# Side-chain changes in a minibinder against (3R)-hydroxymyristoyl-[acyl-carrier-protein] dehydratase

This site on (3R)-hydroxymyristoyl-[acyl-carrier-protein] dehydratase mixes aromatic and aliphatic side chains with charged residues and exposed backbone. The chemical problem for a binder, here a helical protein of 64 residues, is to cover the nonpolar surface without stranding polar groups away from water. Every structure and outcome below comes from computational prediction, not from an assay.

Target sequence: MMQPEVLQQQRDDATHASLQLRLPAGLLWFRGHFPGHPILPGVTQINWAMQYAHQLLGIEAAFKGVEVVKFQQPLLPEQQVRLLLEWQPERGKLLFSYRVGGATASSGKIALCR

Starting binder sequence: MDYLEELREILSKAKSPEEMMEAVEEVALRIMVERGLTADEIQEAMEEVMEFYERELREFLRRQ

Predicted complex (target, then binder):
């Protein structure tokens, strides 16, 4: 299992989408990271942002890098997390934010090729 | 695919699950940047990387 459970998804407009996710404890991403203290890896959060932006906003641009990434709170097994996505096509930036209970747990900008 | 061979070697020599996941993250990000992957290509690459990770993690835990 490599994907979260999608509880709800919404495309607010051509450049904004949001998802409500549940992080099943059985995710492969939690195995070994870390024993007794499972935390969702940062690369997983970037991967899901890219995947859902493609699915909901139709973004096909290629990954170029990440900027201004902040991991302020760990994402834990069985949490419900809201993923917010904003596509800025003129700048080639995909903004993401993961929120737990209204607080931002992580956020960042993905640079894509125009 | 040279990155999968590199990852296999690193994971087989890792001394902790932490080292294994750190290697997965490093290799994944490097591939994404160097090859300019799209979302579908990233998903495909991550499935391959995680298959190797799961196998090596299982072997590591069996040896403890």
């Amino acid at each position: 299992m490599m994907q979260p459970e999608v509880l709800q998804q919404q495309r607010d407009d051509a450049t904004h989408a949001s998802l409500q996710l549940r992080l099943p404890a059985g995710l492969l991403w939690f195995r070994g990271h870390f024993p007794g203290h499972p935390i969702l890896p940062g690369v997983t959060q970037i991967n899901w942002a890219m995947q859902y932006a493609h699915q909901l906003l139709g973004i096909e641009a290629a990954f170029k890098g990440v900027e201004v990434v902040k991991f302020q709170q760990p994402l834990l097994p069985e949490q419900q997390v809201r993923l917010l996505l904003e596509w800025q096509p003129e700048r080639g930036k995909l903004l993401f934010s993961y929120r737990v209970g209204g607080a931002t747990a992580s956020s960042g900008k993905i640079a894509l090729c125009r | 695919m040279d990155y999968l061979e590199e990852l296999r070697e690193i994971l087989s020599k890792a001394k902790s699950p932490e080292e294994m996941m750190e290697a997965v993250e490093e290799v994944a990000l490097r591939i994404m940047v160097e090859r300019g992957l799209t979302a579908d290509e990233i998903q495909e690459a991550m499935e391959e990387v995680m298959e190797f990770y799961e196998r090596e993690l299982r072997e590591f835990l069996r040896r403890q």

Each candidate is built on the running best, initially the starting binder, and compared with it. All changes are to the binder, and target residues are always identified as such.

## 1. G36S

G36S gives a better predicted binder and becomes the running best. Both glycine and serine at this loop position only graze target A62 and F63, so contacts do not explain the gain. Replacing flexible glycine may steady the loop between the second and third helices.

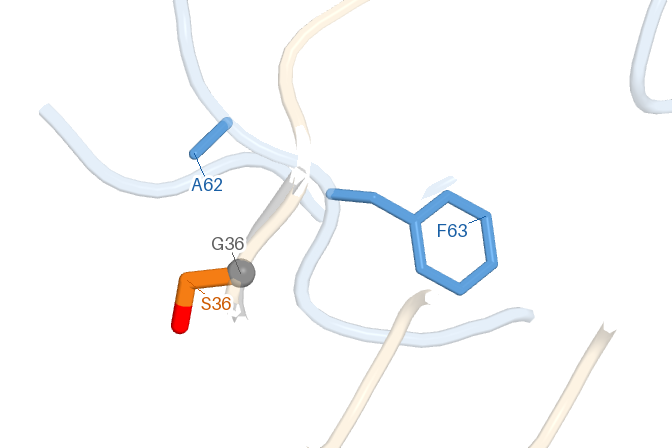
G36S beside target A62 and F63, with the old side chain in gray, the new one in orange and target residues in blue. The close-ups each come from a single predicted structure, whose polar contacts are dashed; the text goes by what most predictions agree on, which may be fewer bonds.

## 2. M21R and M50Y

The candidate carrying M21R and M50Y underperforms severely in silico and is dropped. In the running best, M21 lies against target H33 and P41, and binder M50 against target M2, L28 and W29. The candidate cannot be placed reliably on the target. Either a new charge or a rigid ring could disrupt these methionine contacts, and the pairing leaves the cause open.

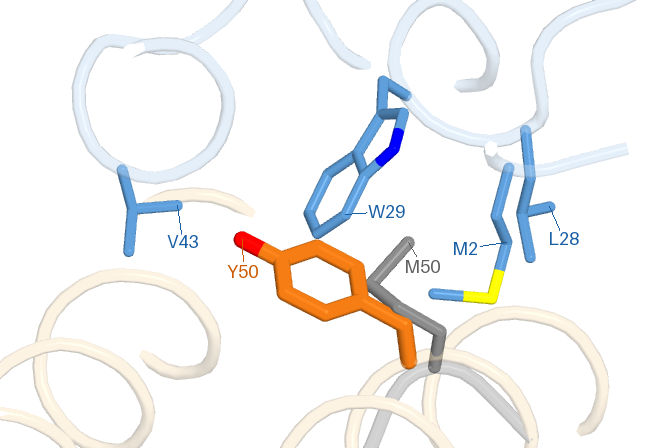
M50Y, overlaid on the earlier design's pose, with target M2, L28, W29 and V43.

## 3. S36A

S36A leaves predicted binding essentially unchanged, so serine stays. Alanine makes the same glancing contact with target A62 and F63. The hydroxyl therefore seems dispensable, which suggests that the earlier gain comes from replacing glycine.

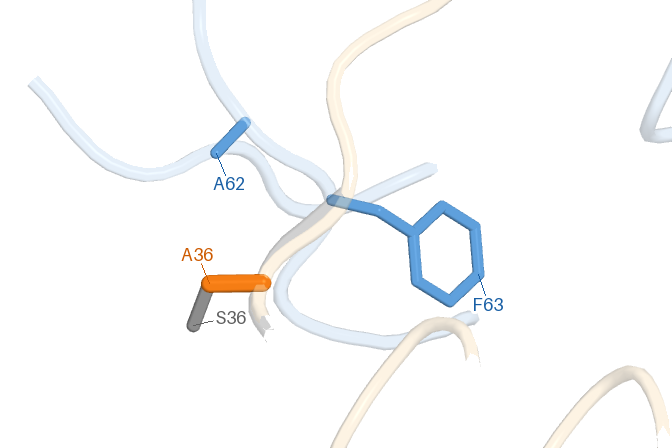
S36A beside target A62 and F63.

## 4. V33L and M50Y

Combining V33L with M50Y produces a far poorer predicted binder, and neither change is kept. Beforehand, V33 rests on target F63 and binder M50 on target M2, L28 and W29; afterwards, no dependable binding arrangement emerges. Tyrosine at position 50 is now common to two large losses, which casts suspicion on it without isolating its effect.

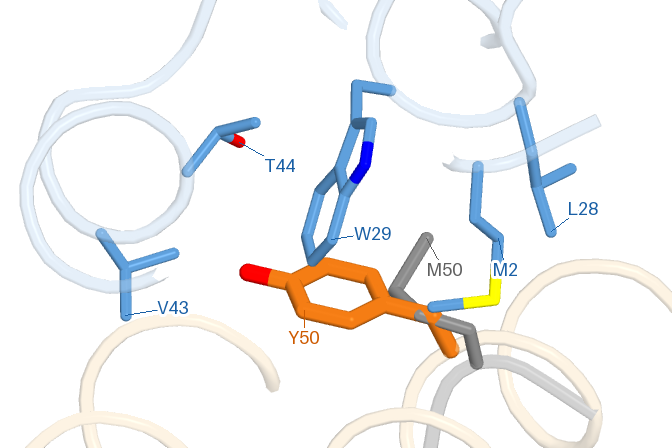
M50Y, superimposed on the earlier design's pose, with target M2, L28, W29, V43 and T44.

## 5. E25L and A39R

E25L with A39R performs on a par with the running best in silico and is not adopted. E25, in the second helix, touches target P41 and V43 and hydrogen-bonds to the backbone of target G42 and V43. Leucine gives up those bonds and lies against target W29 and P41. In the third helix, R39 keeps alanine's contacts with target M50 and H54 and adds target E60, including a backbone hydrogen bond.

The binder also shifts: P17 leaves target G32 and P35, M21 trades target H33 for W29 and G32, and M32 reaches target I46. Gains and losses plausibly cancel.

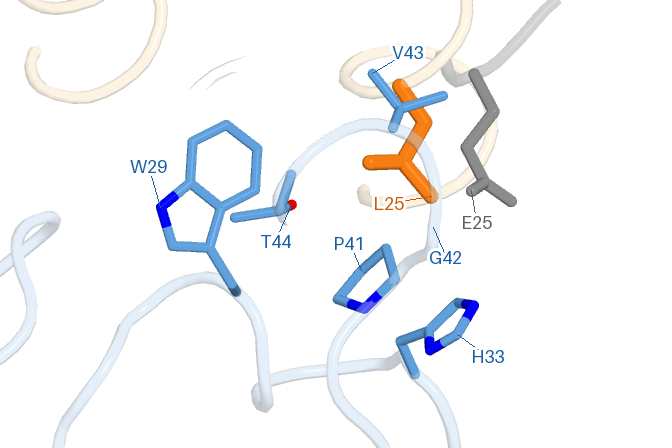
E25L among target W29, H33, P41, G42, V43 and T44.

## 6. A28L and L37M

Together, A28L and L37M are expected to help, and both enter the running best. Binder A28, in the second helix, scarcely reaches target V43, whereas leucine settles against it. Loop residue 37 keeps its main-chain hydrogen bond to the backbone of target F63, and M46 gains contact with target N47. Better nonpolar coverage of target V43 is a likely contributor, although neither change is tested alone.

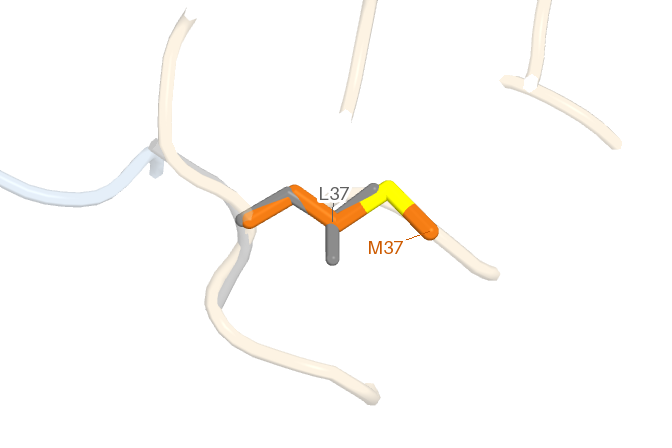
L37M, with no target residue close enough to be drawn.

## 7. V33K

V33K is neutral in silico, and valine is retained. Lysine leans on target F63 as valine does, presumably through the hydrocarbon part of its side chain. This contact apparently tolerates a longer, charged residue.

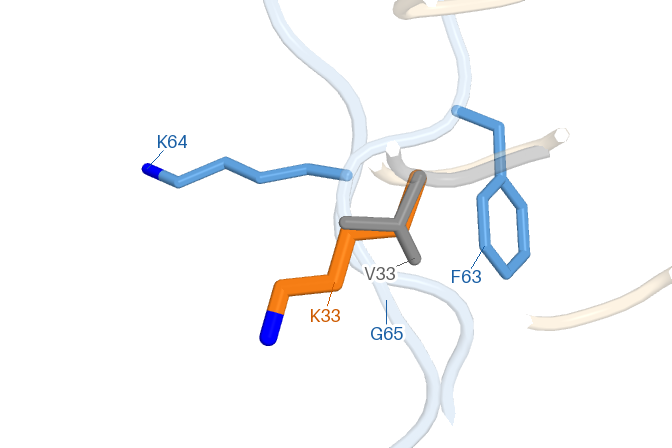
V33K near target F63, K64 and G65.

## 8. L28W

L28W is expected to hurt binding badly and is rejected. Tryptophan retains leucine's contact with target V43 and also touches and hydrogen-bonds to target N47. However, E25 loses its bond to the backbone of target V43, and I42 parts from target F63. The large indole seems to displace neighboring interactions worth more than those it adds.

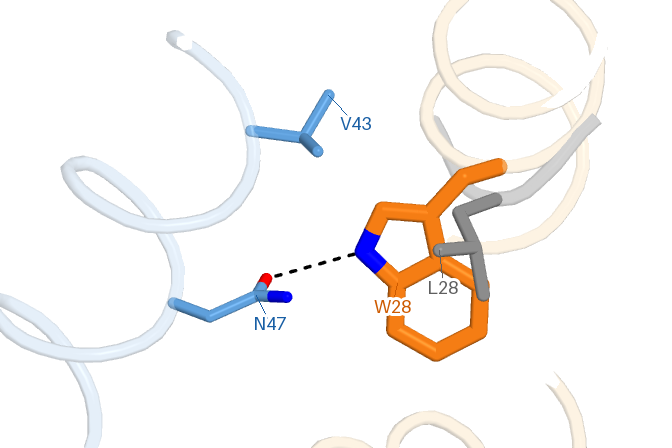
L28W with target V43 and N47.

## 9. V27F and Y53F

With V27F and Y53F, the candidate is a poorer predicted binder and is set aside. Position 27 has no persistent target contact as either residue. Y53, in the third helix, hydrogen-bonds to the backbone of target R31, while phenylalanine only brushes that residue. Elsewhere, E18 gains target P35 and M21 gains target W29, but P17 and L57 both lose target G32. The missing hydroxyl is a plausible cause, though V27F may contribute indirectly.

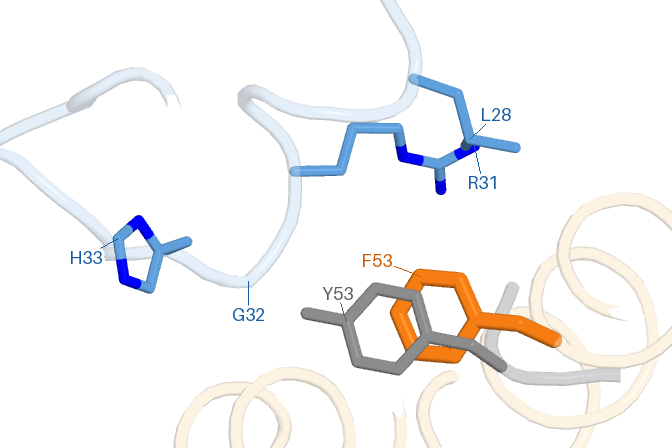
Y53F near target L28, R31, G32 and H33.

## 10. E25S and M37W

E25S plus M37W underperforms by a wide margin in silico, leaving the running best as it is. Serine still touches target V43 but loses glutamate's contact with target P41 and its bonds to the target backbone. W37 preserves the main-chain bond to target F63, while I42 loses target M50. Serine is probably too short to stand in for glutamate, although the bulky loop residue may share responsibility.

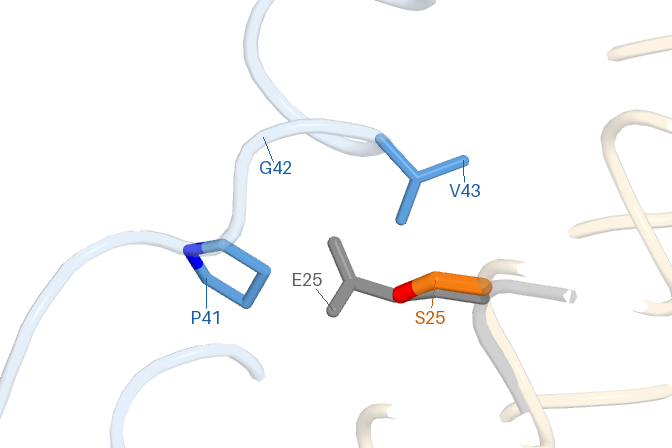
E25S facing target P41, G42 and V43.

## 11. Y53T

Y53T makes a much poorer predicted binder and is discarded. Threonine loses the hydrogen bond to the backbone of target R31 and makes no lasting target contact. P17, M21 and L57 also separate from target G32, P41 and R31, respectively. Alongside the milder loss in the Y53F candidate, this suggests that both the ring's reach and its hydroxyl matter.

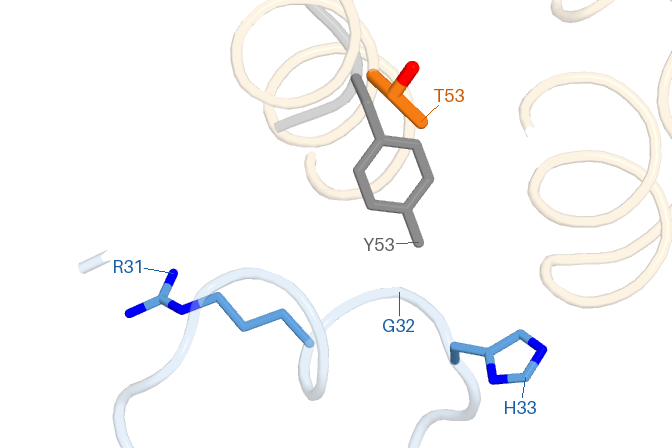
Y53T near target R31, G32 and H33.

## 12. E25H

E25H underperforms in silico, so glutamate remains. Histidine lies against target G42 and V43 and keeps the bond to the latter's backbone, but loses the bond to target G42 and the contact with target P41. A carboxylate can accept hydrogen bonds from consecutive backbone amides, an arrangement that imidazole probably reproduces only in part.

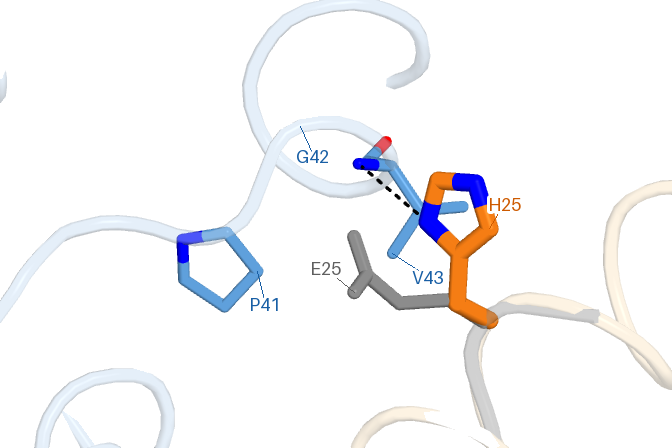
E25H facing target P41, G42 and V43.

## 13. I42F

I42F is expected to hurt and is not carried forward. Isoleucine, in the third helix, sits against target M50 and F63. Phenylalanine keeps target F63 but exchanges target M50 for V43 and N47. Around it, V33 moves from target F63 to K64, M21 moves from target P41 to F34, P17 loses target G32, and A39 gains a backbone hydrogen bond with target N47. The ring appears to fit only by rearranging the interface unfavorably.

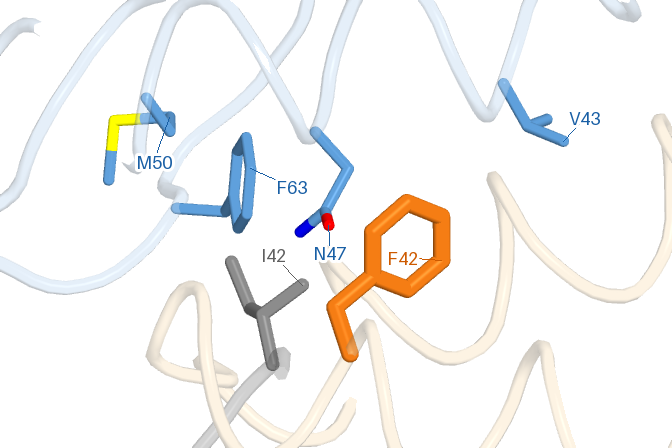
I42F among target V43, N47, M50 and F63.

## 14. P17V

P17V yields a poorer predicted binder, and proline is kept. Early in the second helix, proline contacts target G32 and P35. Valine holds only target G32, and L57 loses its own contact with that glycine. Proline's compact ring may match this target loop better, or help to define the start of the helix.

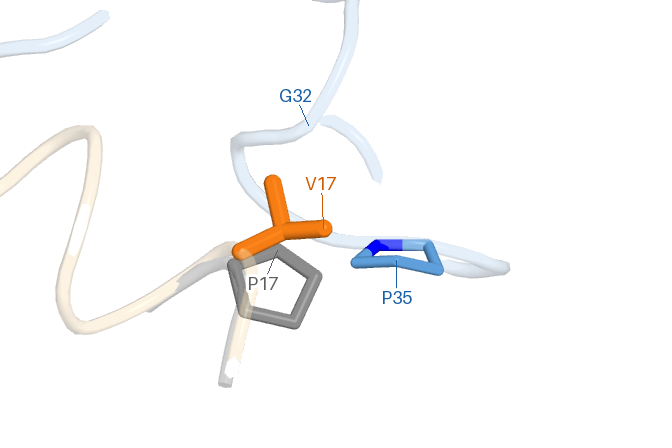
P17V beside target G32 and P35.

## 15. D40S

D40S makes no appreciable difference to predicted binding and is not retained. Aspartate and serine alike only skim target H54 from the third helix, so the charge here seems to matter little.

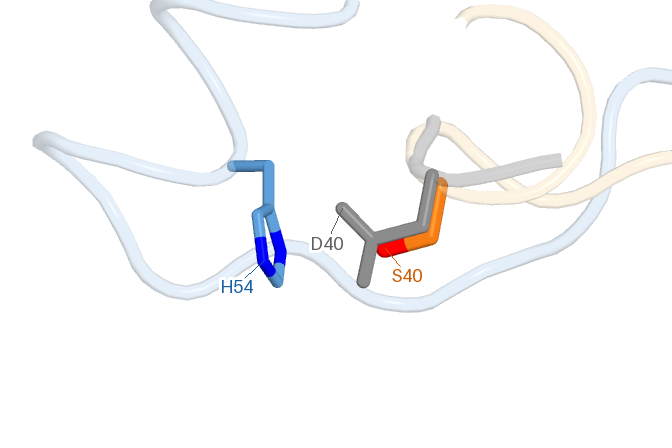
D40S near target H54.

## 16. E25Y and L28Y

Introducing E25Y and L28Y together is expected to hurt greatly, and the running best stands. The original side chains both meet target V43, with E25 also bonding to the target backbone. The candidate has no reliable modelled position, so its contacts are unknown. Two rings a helical turn apart may overcrowd this surface, in keeping with the result for L28W.

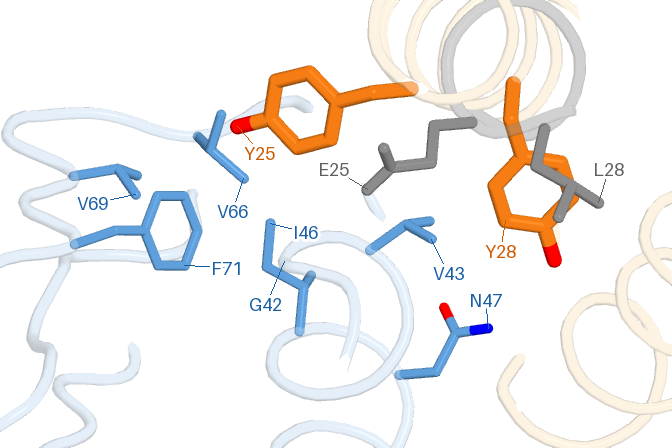
E25Y and L28Y with target G42, V43, I46, N47, V66, V69 and F71.

## 17. M46A

M46A strongly outperforms the running best in silico and replaces it. Methionine, in the third helix, touches target W29 and N47, whereas alanine touches only the tryptophan. Meanwhile binder L28 gains contact with target W29, and Y53 now rests against target R31 as well as bonding to it. Removing bulk probably lets the surrounding side chains seat more closely.

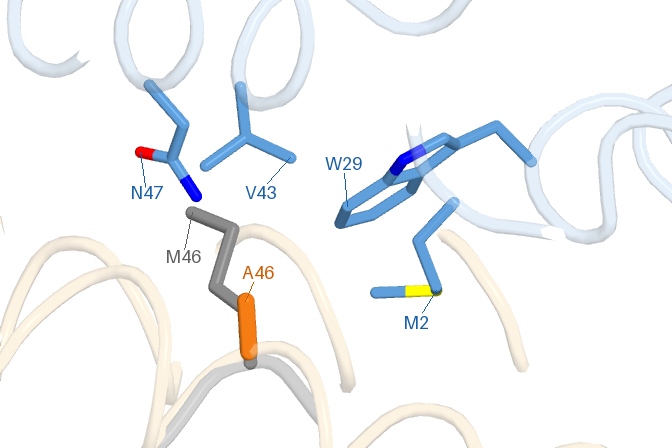
M46A with target M2, W29, V43 and N47.

## What the target wants from a binder

The best design overall carries G36S, A28L, L37M and M46A. It is a far better predicted binder than the starting design, and its interface is modelled with confidence.

Final binder sequence: MDYLEELREILSKAKSPEEMMEAVEEVLLRIMVERSMTADEIQEAAEEVMEFYERELREFLRRQ

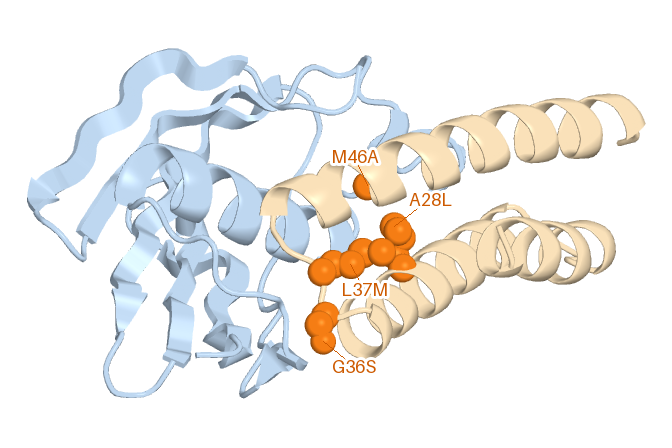
The final complex, with the target in pale blue, the binder in pale orange and side chains that differ from the start as orange spheres.

The predictions favor a nonpolar center with carefully sized side chains. Leucine at binder position 28 spans target W29 and V43, alanine at 46 leaves room beside target W29, and isoleucine at 42 meets target N47, M50 and F63. Binder L29 and M32 add contacts but are never varied. Proline is preferred to valine at 17, and the methionines at 21 and 50 seem worth keeping, though they are replaced only in paired changes.

The favored polar contacts reach the target's backbone: glutamate at 25 bonds to target G42 and V43, tyrosine at 53 to target R31, and the main chain at 37 to target F63. Glutamate is not indispensable, since leucine breaks even when accompanied by A39R and a shifted pose. Serine or alanine suits loop position 36, while 33 tolerates lysine and 40 tolerates serine.

The predictions disfavor replacing Y53, shortening E25 and adding aromatic bulk at 25, 28, 42 or, less certainly, 50. At this site, a larger side chain that gains contacts of its own can cost its neighbors theirs.